A binder for this site on the Leptospira DUF4168 domain-containing protein faces a chemically mixed surface. The target's helices set aromatic and aliphatic side chains among acidic and basic ones, so covering the greasy patches means also accommodating the charges beside them. All structures and binding outcomes here are computational predictions from a model, not measured results.

Target sequence: MKTIRTLCFLSLVWTAAFSFSHLQAEPKKEKPSTAPTPLLLESIGTLSAQGVYLTYMSIGALSDGFVAQVYDKEAAQSIMTSYVHLSKICQTQLSKLLKEGNLSSEDKKYIREIEITYGHLINQGQAIIDYIESSDQTHLKTFESNRLEAGKRIEKLIQQN

Starting minibinder, 63 residues: SELDRFGRGPQDLYYAKLRKFAKENGISDEELFEFLRENGLLTEDGELDLLAFFNSDYFEAFQ

Predicted complex (target, then binder):
Amino acid sequence: MKTIRTLCFLSLVWTAAFSFSHLQAEPKKEKPSTAPTPLLLESIGTLSAQGVYLTYMSIGALSDGFVAQVYDKEAAQSIMTSYVHLSKICQTQLSKLLKEGNLSSEDKKYIREIEITYGHLINQGQAIIDYIESSDQTHLKTFESNRLEAGKRIEKLIQQN
Amino acid sequence: SELDRFGRGPQDLYYAKLRKFAKENGISDEELFEFLRENGLLTEDGELDLLAFFNSDYFEAFQ
């Protein structure tokens, strides 16, 4: 029943973009396009917005669990490193979509907001990793600044839909 | 918002450290709260505004 979805969603974006680019056989000047279909792009946008939402909650919950001593230092660092790594992968694929996906100006604006939000989540998660290693309280400033900015952007993204 | 409740732990930990520091210097929780309130360093919900505090002149004194 569930065949694909999951982490394959992100590779679907890149696969579709590459397939369209590779299949560009359009000698005439009609309406040829390598842009994603409207449904595919809407799906990518919705799933990516959900991705930042769930990542935000996960980073927040892990950080809260570390402070509450539910996770020890090594566990919190390891799990957060995974969250940061996966977020970088998502951000990189959205950046490629912005550059190579032949998107309209309006669609670029929406996808760029999600890509920027992943940047804030990456910085937020990394701040806790750095805090665990150094105990330098200035990392908590970086954590909080990015948490507030990510949260604000996520609320806006969700309200648009 | 519902999102704000995720990731508050580090900020709450820092506020607890600030209260401990204040107590060690003879400042009660209520005196600290009133000081923070008077200087615009509390959120509307009465919690520490961590960014405002880090950007204030008072952060350096706490170091």

The binder meets the target through its opening loop and its first and third helices. Each design is made from, and compared with, the best design so far, initially the starting sequence. Residues are the binder's unless marked as the target's.

Phe6 to Pro, in the opening loop, leaves the modelled likelihood of binding about the same. Proline keeps the contact with target Met57 and the backbone hydrogen bond to target Arg147, and adds target Tyr56. An aromatic ring seems dispensable here, but Phe6 stays.

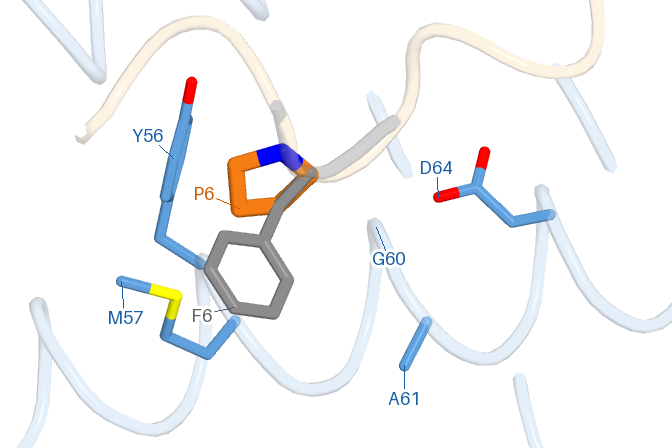
Phe6 to Pro by target Tyr56 and Met57, with the old side chain gray, the new orange and target residues blue. These views use one predicted model apiece and draw its polar contacts as dashes; the discussion ignores those that don't recur across predictions.

Phe6 to Asp with Phe54 to Val is less likely to bind, by the model, and is dropped. Asp6 brings its negative charge near target Asp64, a plausible source of repulsion. In the third helix, Val54 still touches target Lys141 but loses target Leu140, so either replacement could contribute.

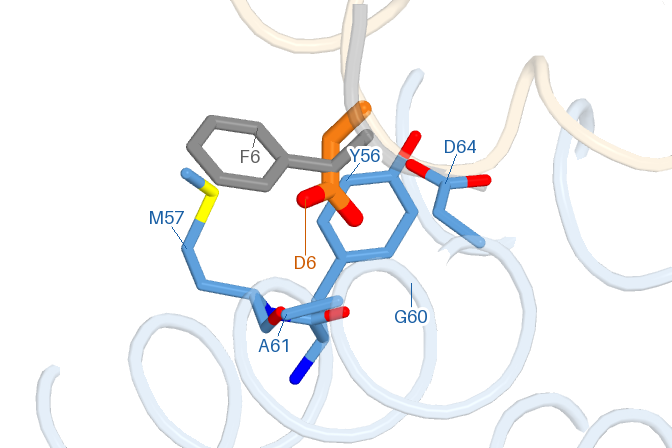
Phe6 to Asp by target Met57, Gly60 and Asp64.

With Leu3 to Val and Gly9 to Ile, the model finds binding less likely. Leu3 nestles among target Tyr53, Tyr56, Gly151, Ile154 and Glu155, whereas the shorter valine misses target Tyr53 and Ile154. Ile9 adds bulk against target Asp64 and Val67, perhaps shifting the first helix. Neither is kept.

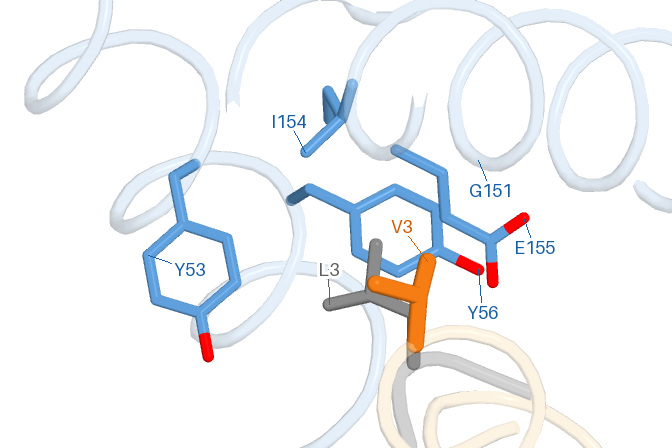
Leu3 to Val by target Tyr53, Tyr56 and Ile154.

Leu13 to Met and Tyr14 to Gly, both in the first helix, lower the predicted likelihood of binding and are discarded. The original residues rest against target Val67 and Gln137 respectively. The variant cannot be placed reliably, though glycine removes a contacting side chain and may loosen the helix.

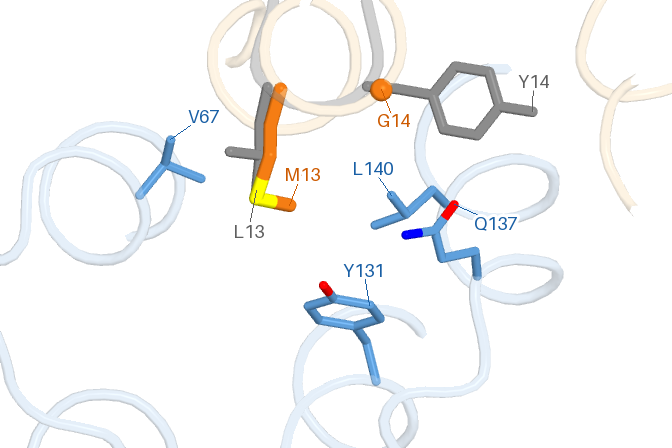
Leu13 to Met and Tyr14 to Gly by target Val67 and Gln137.

Arg19 to Lys with Asn55 to Asp is more likely to bind, by the model, and becomes the best design so far. Position 19 has no lasting target contact either way. At 55, a hydrogen bond to target Lys141 becomes a salt bridge, the likelier explanation, although neither replacement is tested alone.

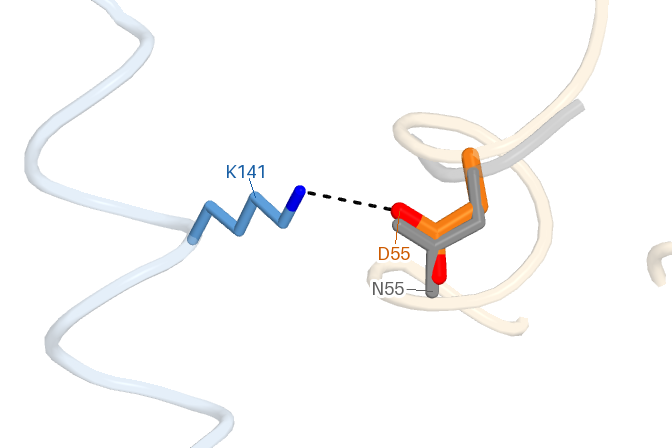
Asn55 to Asp by target Lys141.

Gly9 to Glu and Asp55 to Trp make binding far less likely in the model, and both are rejected. No dependable bound structure emerges. Tryptophan cannot form the salt bridge to target Lys141, and glutamate would put an acid where the backbone bonds to target Asp64, so both are suspect.

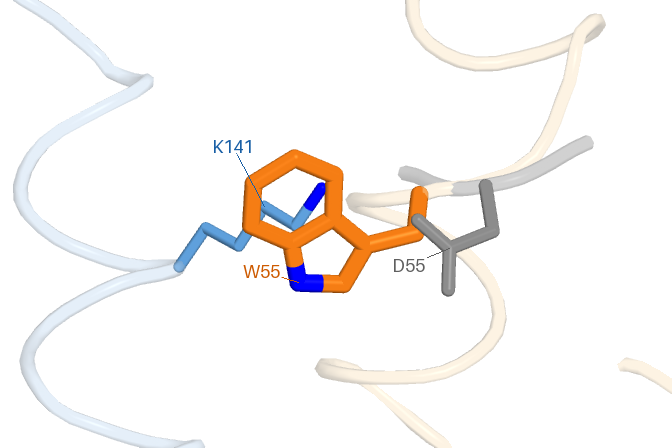
Asp55 to Trp by target Lys141, overlaid on the earlier design's pose.

After Leu13 to Lys and Phe59 to Gln, predicted binding is about as likely as before, and neither is adopted. Lysine preserves the contact with target Val67, presumably through its hydrocarbon stem. In the fourth helix, position 59 gives up only a glancing touch on target Thr138.

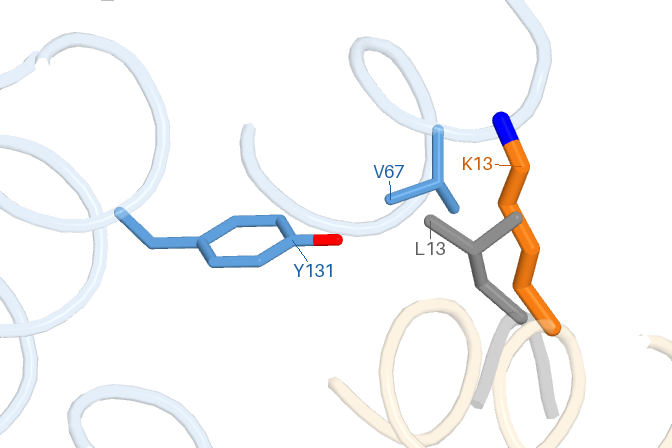
Leu13 to Lys by target Val67 and Tyr131.

Leu50 to Tyr with Phe54 to Leu gives a design the model considers less likely to bind, which is set aside. Position 50 keeps target Glu144 but loses target Leu140, while position 54 trades target Gln137 for Leu140. Pro10 also leaves target Ser63 and Phe143, suggesting a disturbance beyond the third helix.

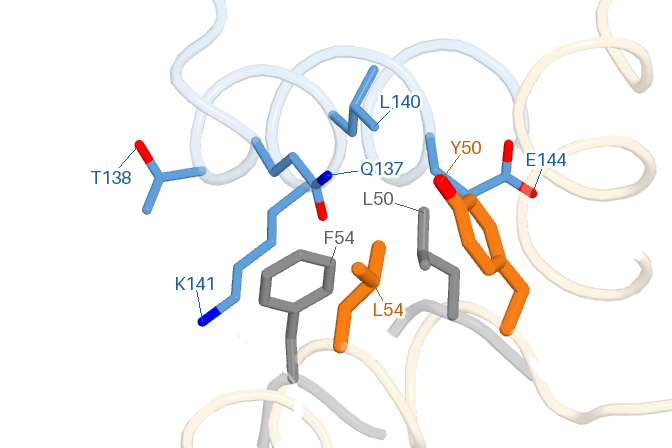
Leu50 to Tyr and Phe54 to Leu by target Leu140, Lys141 and Glu144.

Leu3 to Lys and Phe54 to Tyr leave the design far less likely to bind, by the model, and are dropped. Lys3 holds none of leucine's contacts, probably because a charge suits that largely nonpolar pocket poorly. Tyr54 gains a hydrogen bond to the backbone of target Gln137 without rescuing the pair.

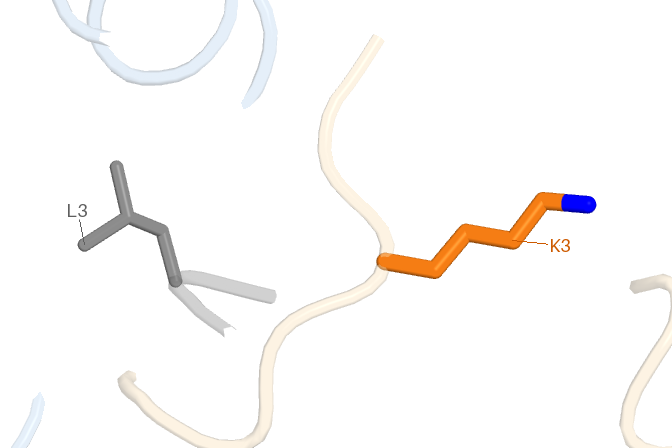
Leu3 to Lys, with the old binder overlaid on the new pose and no target residue near enough to draw.

Gln11 to Arg, in the first helix, raises the modelled likelihood of binding and is carried forward. Glutamine only grazes target Glu144 and Arg147. Arg11 sits near the like charge of target Arg147, while Arg8 no longer does. These contacts do not readily explain the gain.

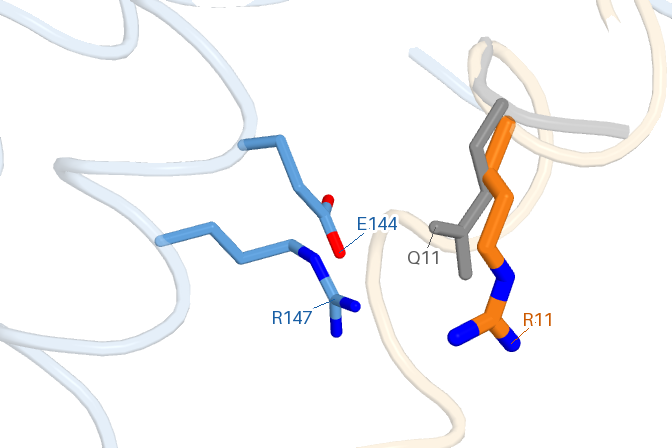
Gln11 to Arg by target Glu144 and Arg147.

Phe6 to Leu with Arg11 to Ile is about equally likely to bind, by the model, and is not kept. Leu6 lies against target Tyr56, Met57 and Gly60, and Ile11 against target Phe143 and Glu144. Asp4 loses its salt bridge to target Arg147, possibly offsetting the added packing.

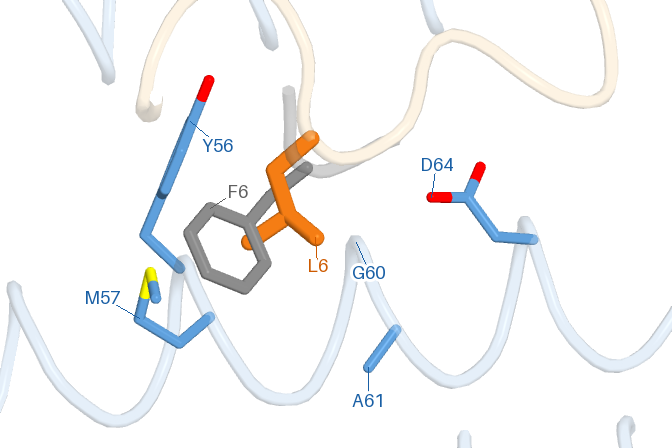
Phe6 to Leu by target Tyr56, Met57 and Gly60.

Leu3 to Phe and Leu51 to Val make little difference to the predicted chance of binding, so the best design so far stands. Phenylalanine retains leucine's partners except target Gly151, suggesting that the pocket accepts another large hydrophobic group. Val51 keeps target Glu144 and Ser145 but loses target Lys141.

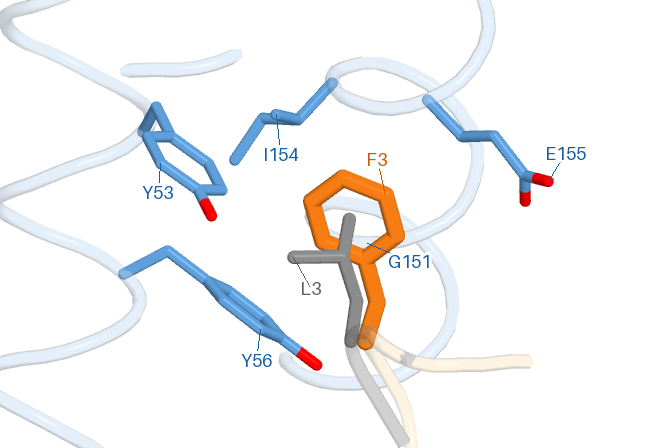
Leu3 to Phe by target Tyr53, Tyr56 and Ile154.

Ser1 to Leu makes binding less likely, by the model, and serine stays. Its hydrogen bond to target Glu155 gives way to a faint contact. The binder's tip appears better served by a polar group beside this acid.

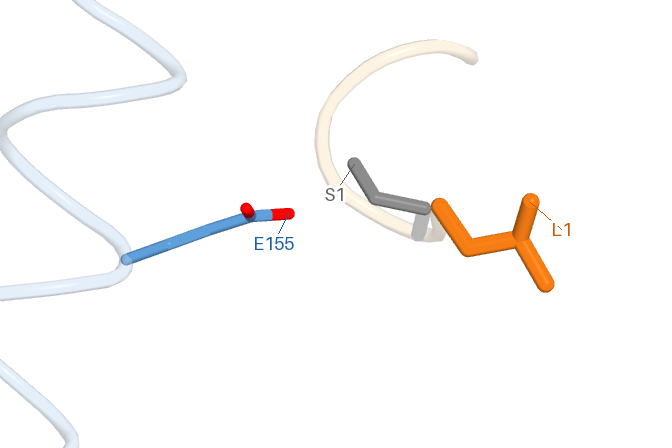
Ser1 to Leu by target Glu155.

For Gly7 to Val with Arg8 to Gln, the model finds binding far less likely, and neither survives. Both original residues bond through their backbones to target Asp64, where the loop enters the first helix. The variant has no trustworthy placement, but branched valine may obstruct this close approach.

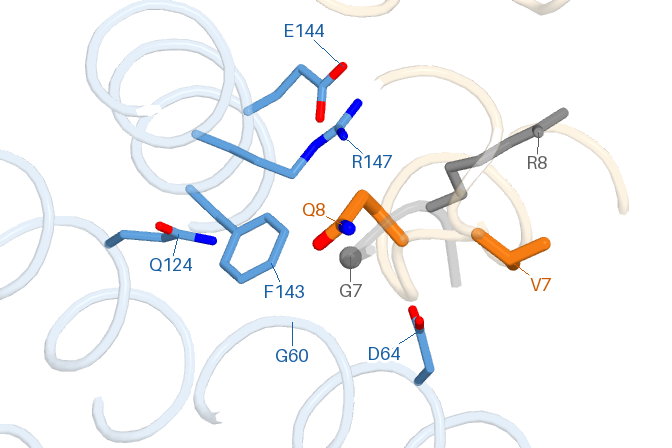
Gly7 to Val and Arg8 to Gln by target Asp64 and Arg147, overlaid on the earlier design's pose.

Leu3 to Asp with Phe54 to Tyr is far less likely to bind, by the model, and is rejected. Asp3 exchanges all of leucine's packing for a hydrogen bond to target Tyr53. Charge at position 3 again looks costly, though Tyr54, bonded to the backbone of target Gln137, accompanies both charged variants.

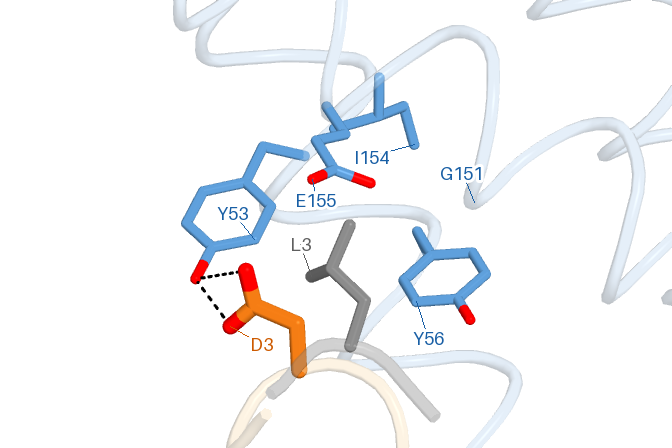
Leu3 to Asp by target Tyr53, Ile154 and Glu155.

Leu51 to Val and Phe54 to Val make predicted binding more likely, and both are kept. Val51 holds the same partners, while Val54 shifts from target Gln137 to Thr138 and retains target Lys141. Arg11 gains a salt bridge to target Glu144, and Phe59 reaches target Gln137. Smaller side chains may let the binder settle better, although neither valine brought a gain in its earlier pairing.

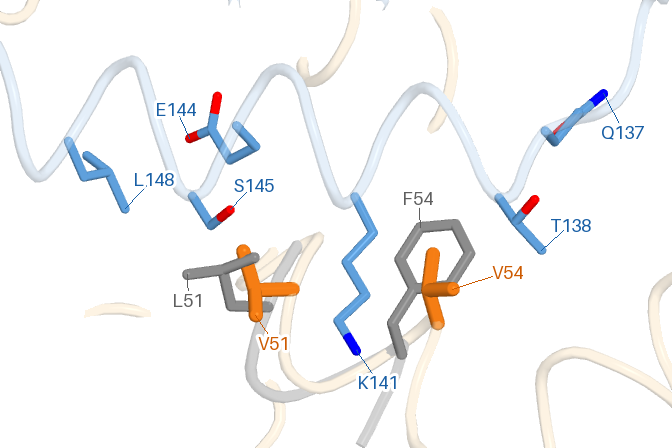
Leu51 to Val and Phe54 to Val by target Thr138, Lys141 and Glu144.

With Phe6 to Gln and Gly9 to Ala, the modelled chance of binding falls, and the pair is dropped. Gln6 stays on target Met57 but loses target Tyr56, and Ala9 presses against target Asp64 and Val67. Arg11 loses its salt bridge. Polarity at 6 or crowding at 9 could be responsible.

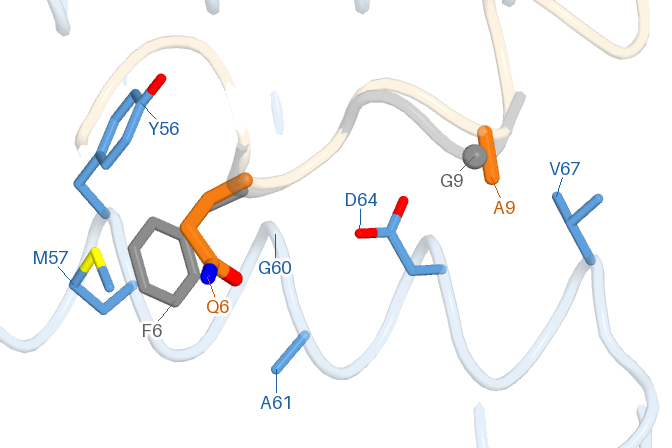
Phe6 to Gln and Gly9 to Ala by target Met57, Asp64 and Val67.

Tyr14 to Met with Leu50 to Val is more likely to bind, by the model, and becomes the best design so far. Flexible Met14 keeps target Gln137 and adds nonpolar target Leu140, while Val50 preserves leucine's contacts. Leu13 and Lys17 engage target Tyr131, suggesting a better seated first helix, although Arg11's salt bridge goes.

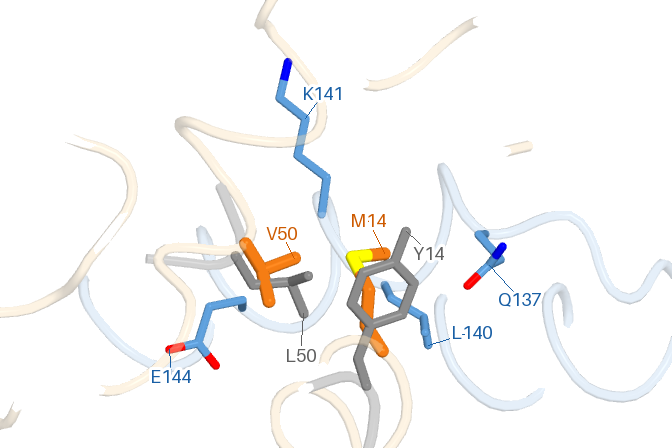
Tyr14 to Met and Leu50 to Val by target Gln137, Leu140 and Glu144.

Gly7 to His and Phe62 to Thr make binding far less likely in the model and are discarded. Histidine leans on target Tyr56, Met57 and Gly60, but glycine's backbone bonds to target Asp64 and Arg147 vanish, as does Arg8's to target Asp64. That disruption probably matters most, though Thr62 also loses target Gln137.

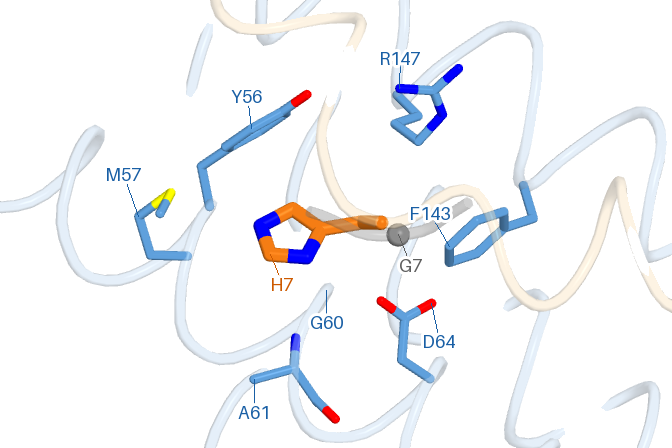
Gly7 to His by target Met57, Asp64 and Arg147.

The best design overall carries Gln11 to Arg, Tyr14 to Met, Arg19 to Lys, Leu50 to Val, Leu51 to Val, Phe54 to Val and Asn55 to Asp. By the model, it is far more likely to bind than the start, and its interface is predicted with confidence.

Final sequence: SELDRFGRGPRDLMYAKLKKFAKENGISDEELFEFLRENGLLTEDGELDVVAFVDSDYFEAFQ

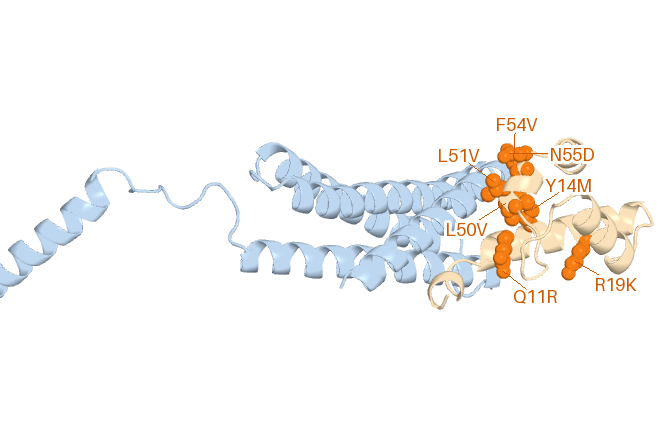
The final complex, with the target pale blue, the binder pale orange and side chains that differ from the start as orange spheres.

The predictions favor an opening loop with serine at 1 for target Glu155, leucine or phenylalanine at 3 against target Tyr53, Tyr56 and Ile154, and a nonpolar residue at 6 on target Met57. Asp4 pairs with target Arg147, and glycines at 7 and 9 appear to leave room for backbone bonds to target Asp64. Along the helices, the predictions favor arginine over glutamine at 11, methionine at 14 near target Leu140, compact valines at 50, 51 and 54, and aspartate at 55 for target Lys141.

They disfavor a short or charged residue at 3, a polar one at 6, added bulk at 7 or 9, and glycine at 14. Most of these preferences rest on paired replacements, so they are firmer for the combinations than for any single position.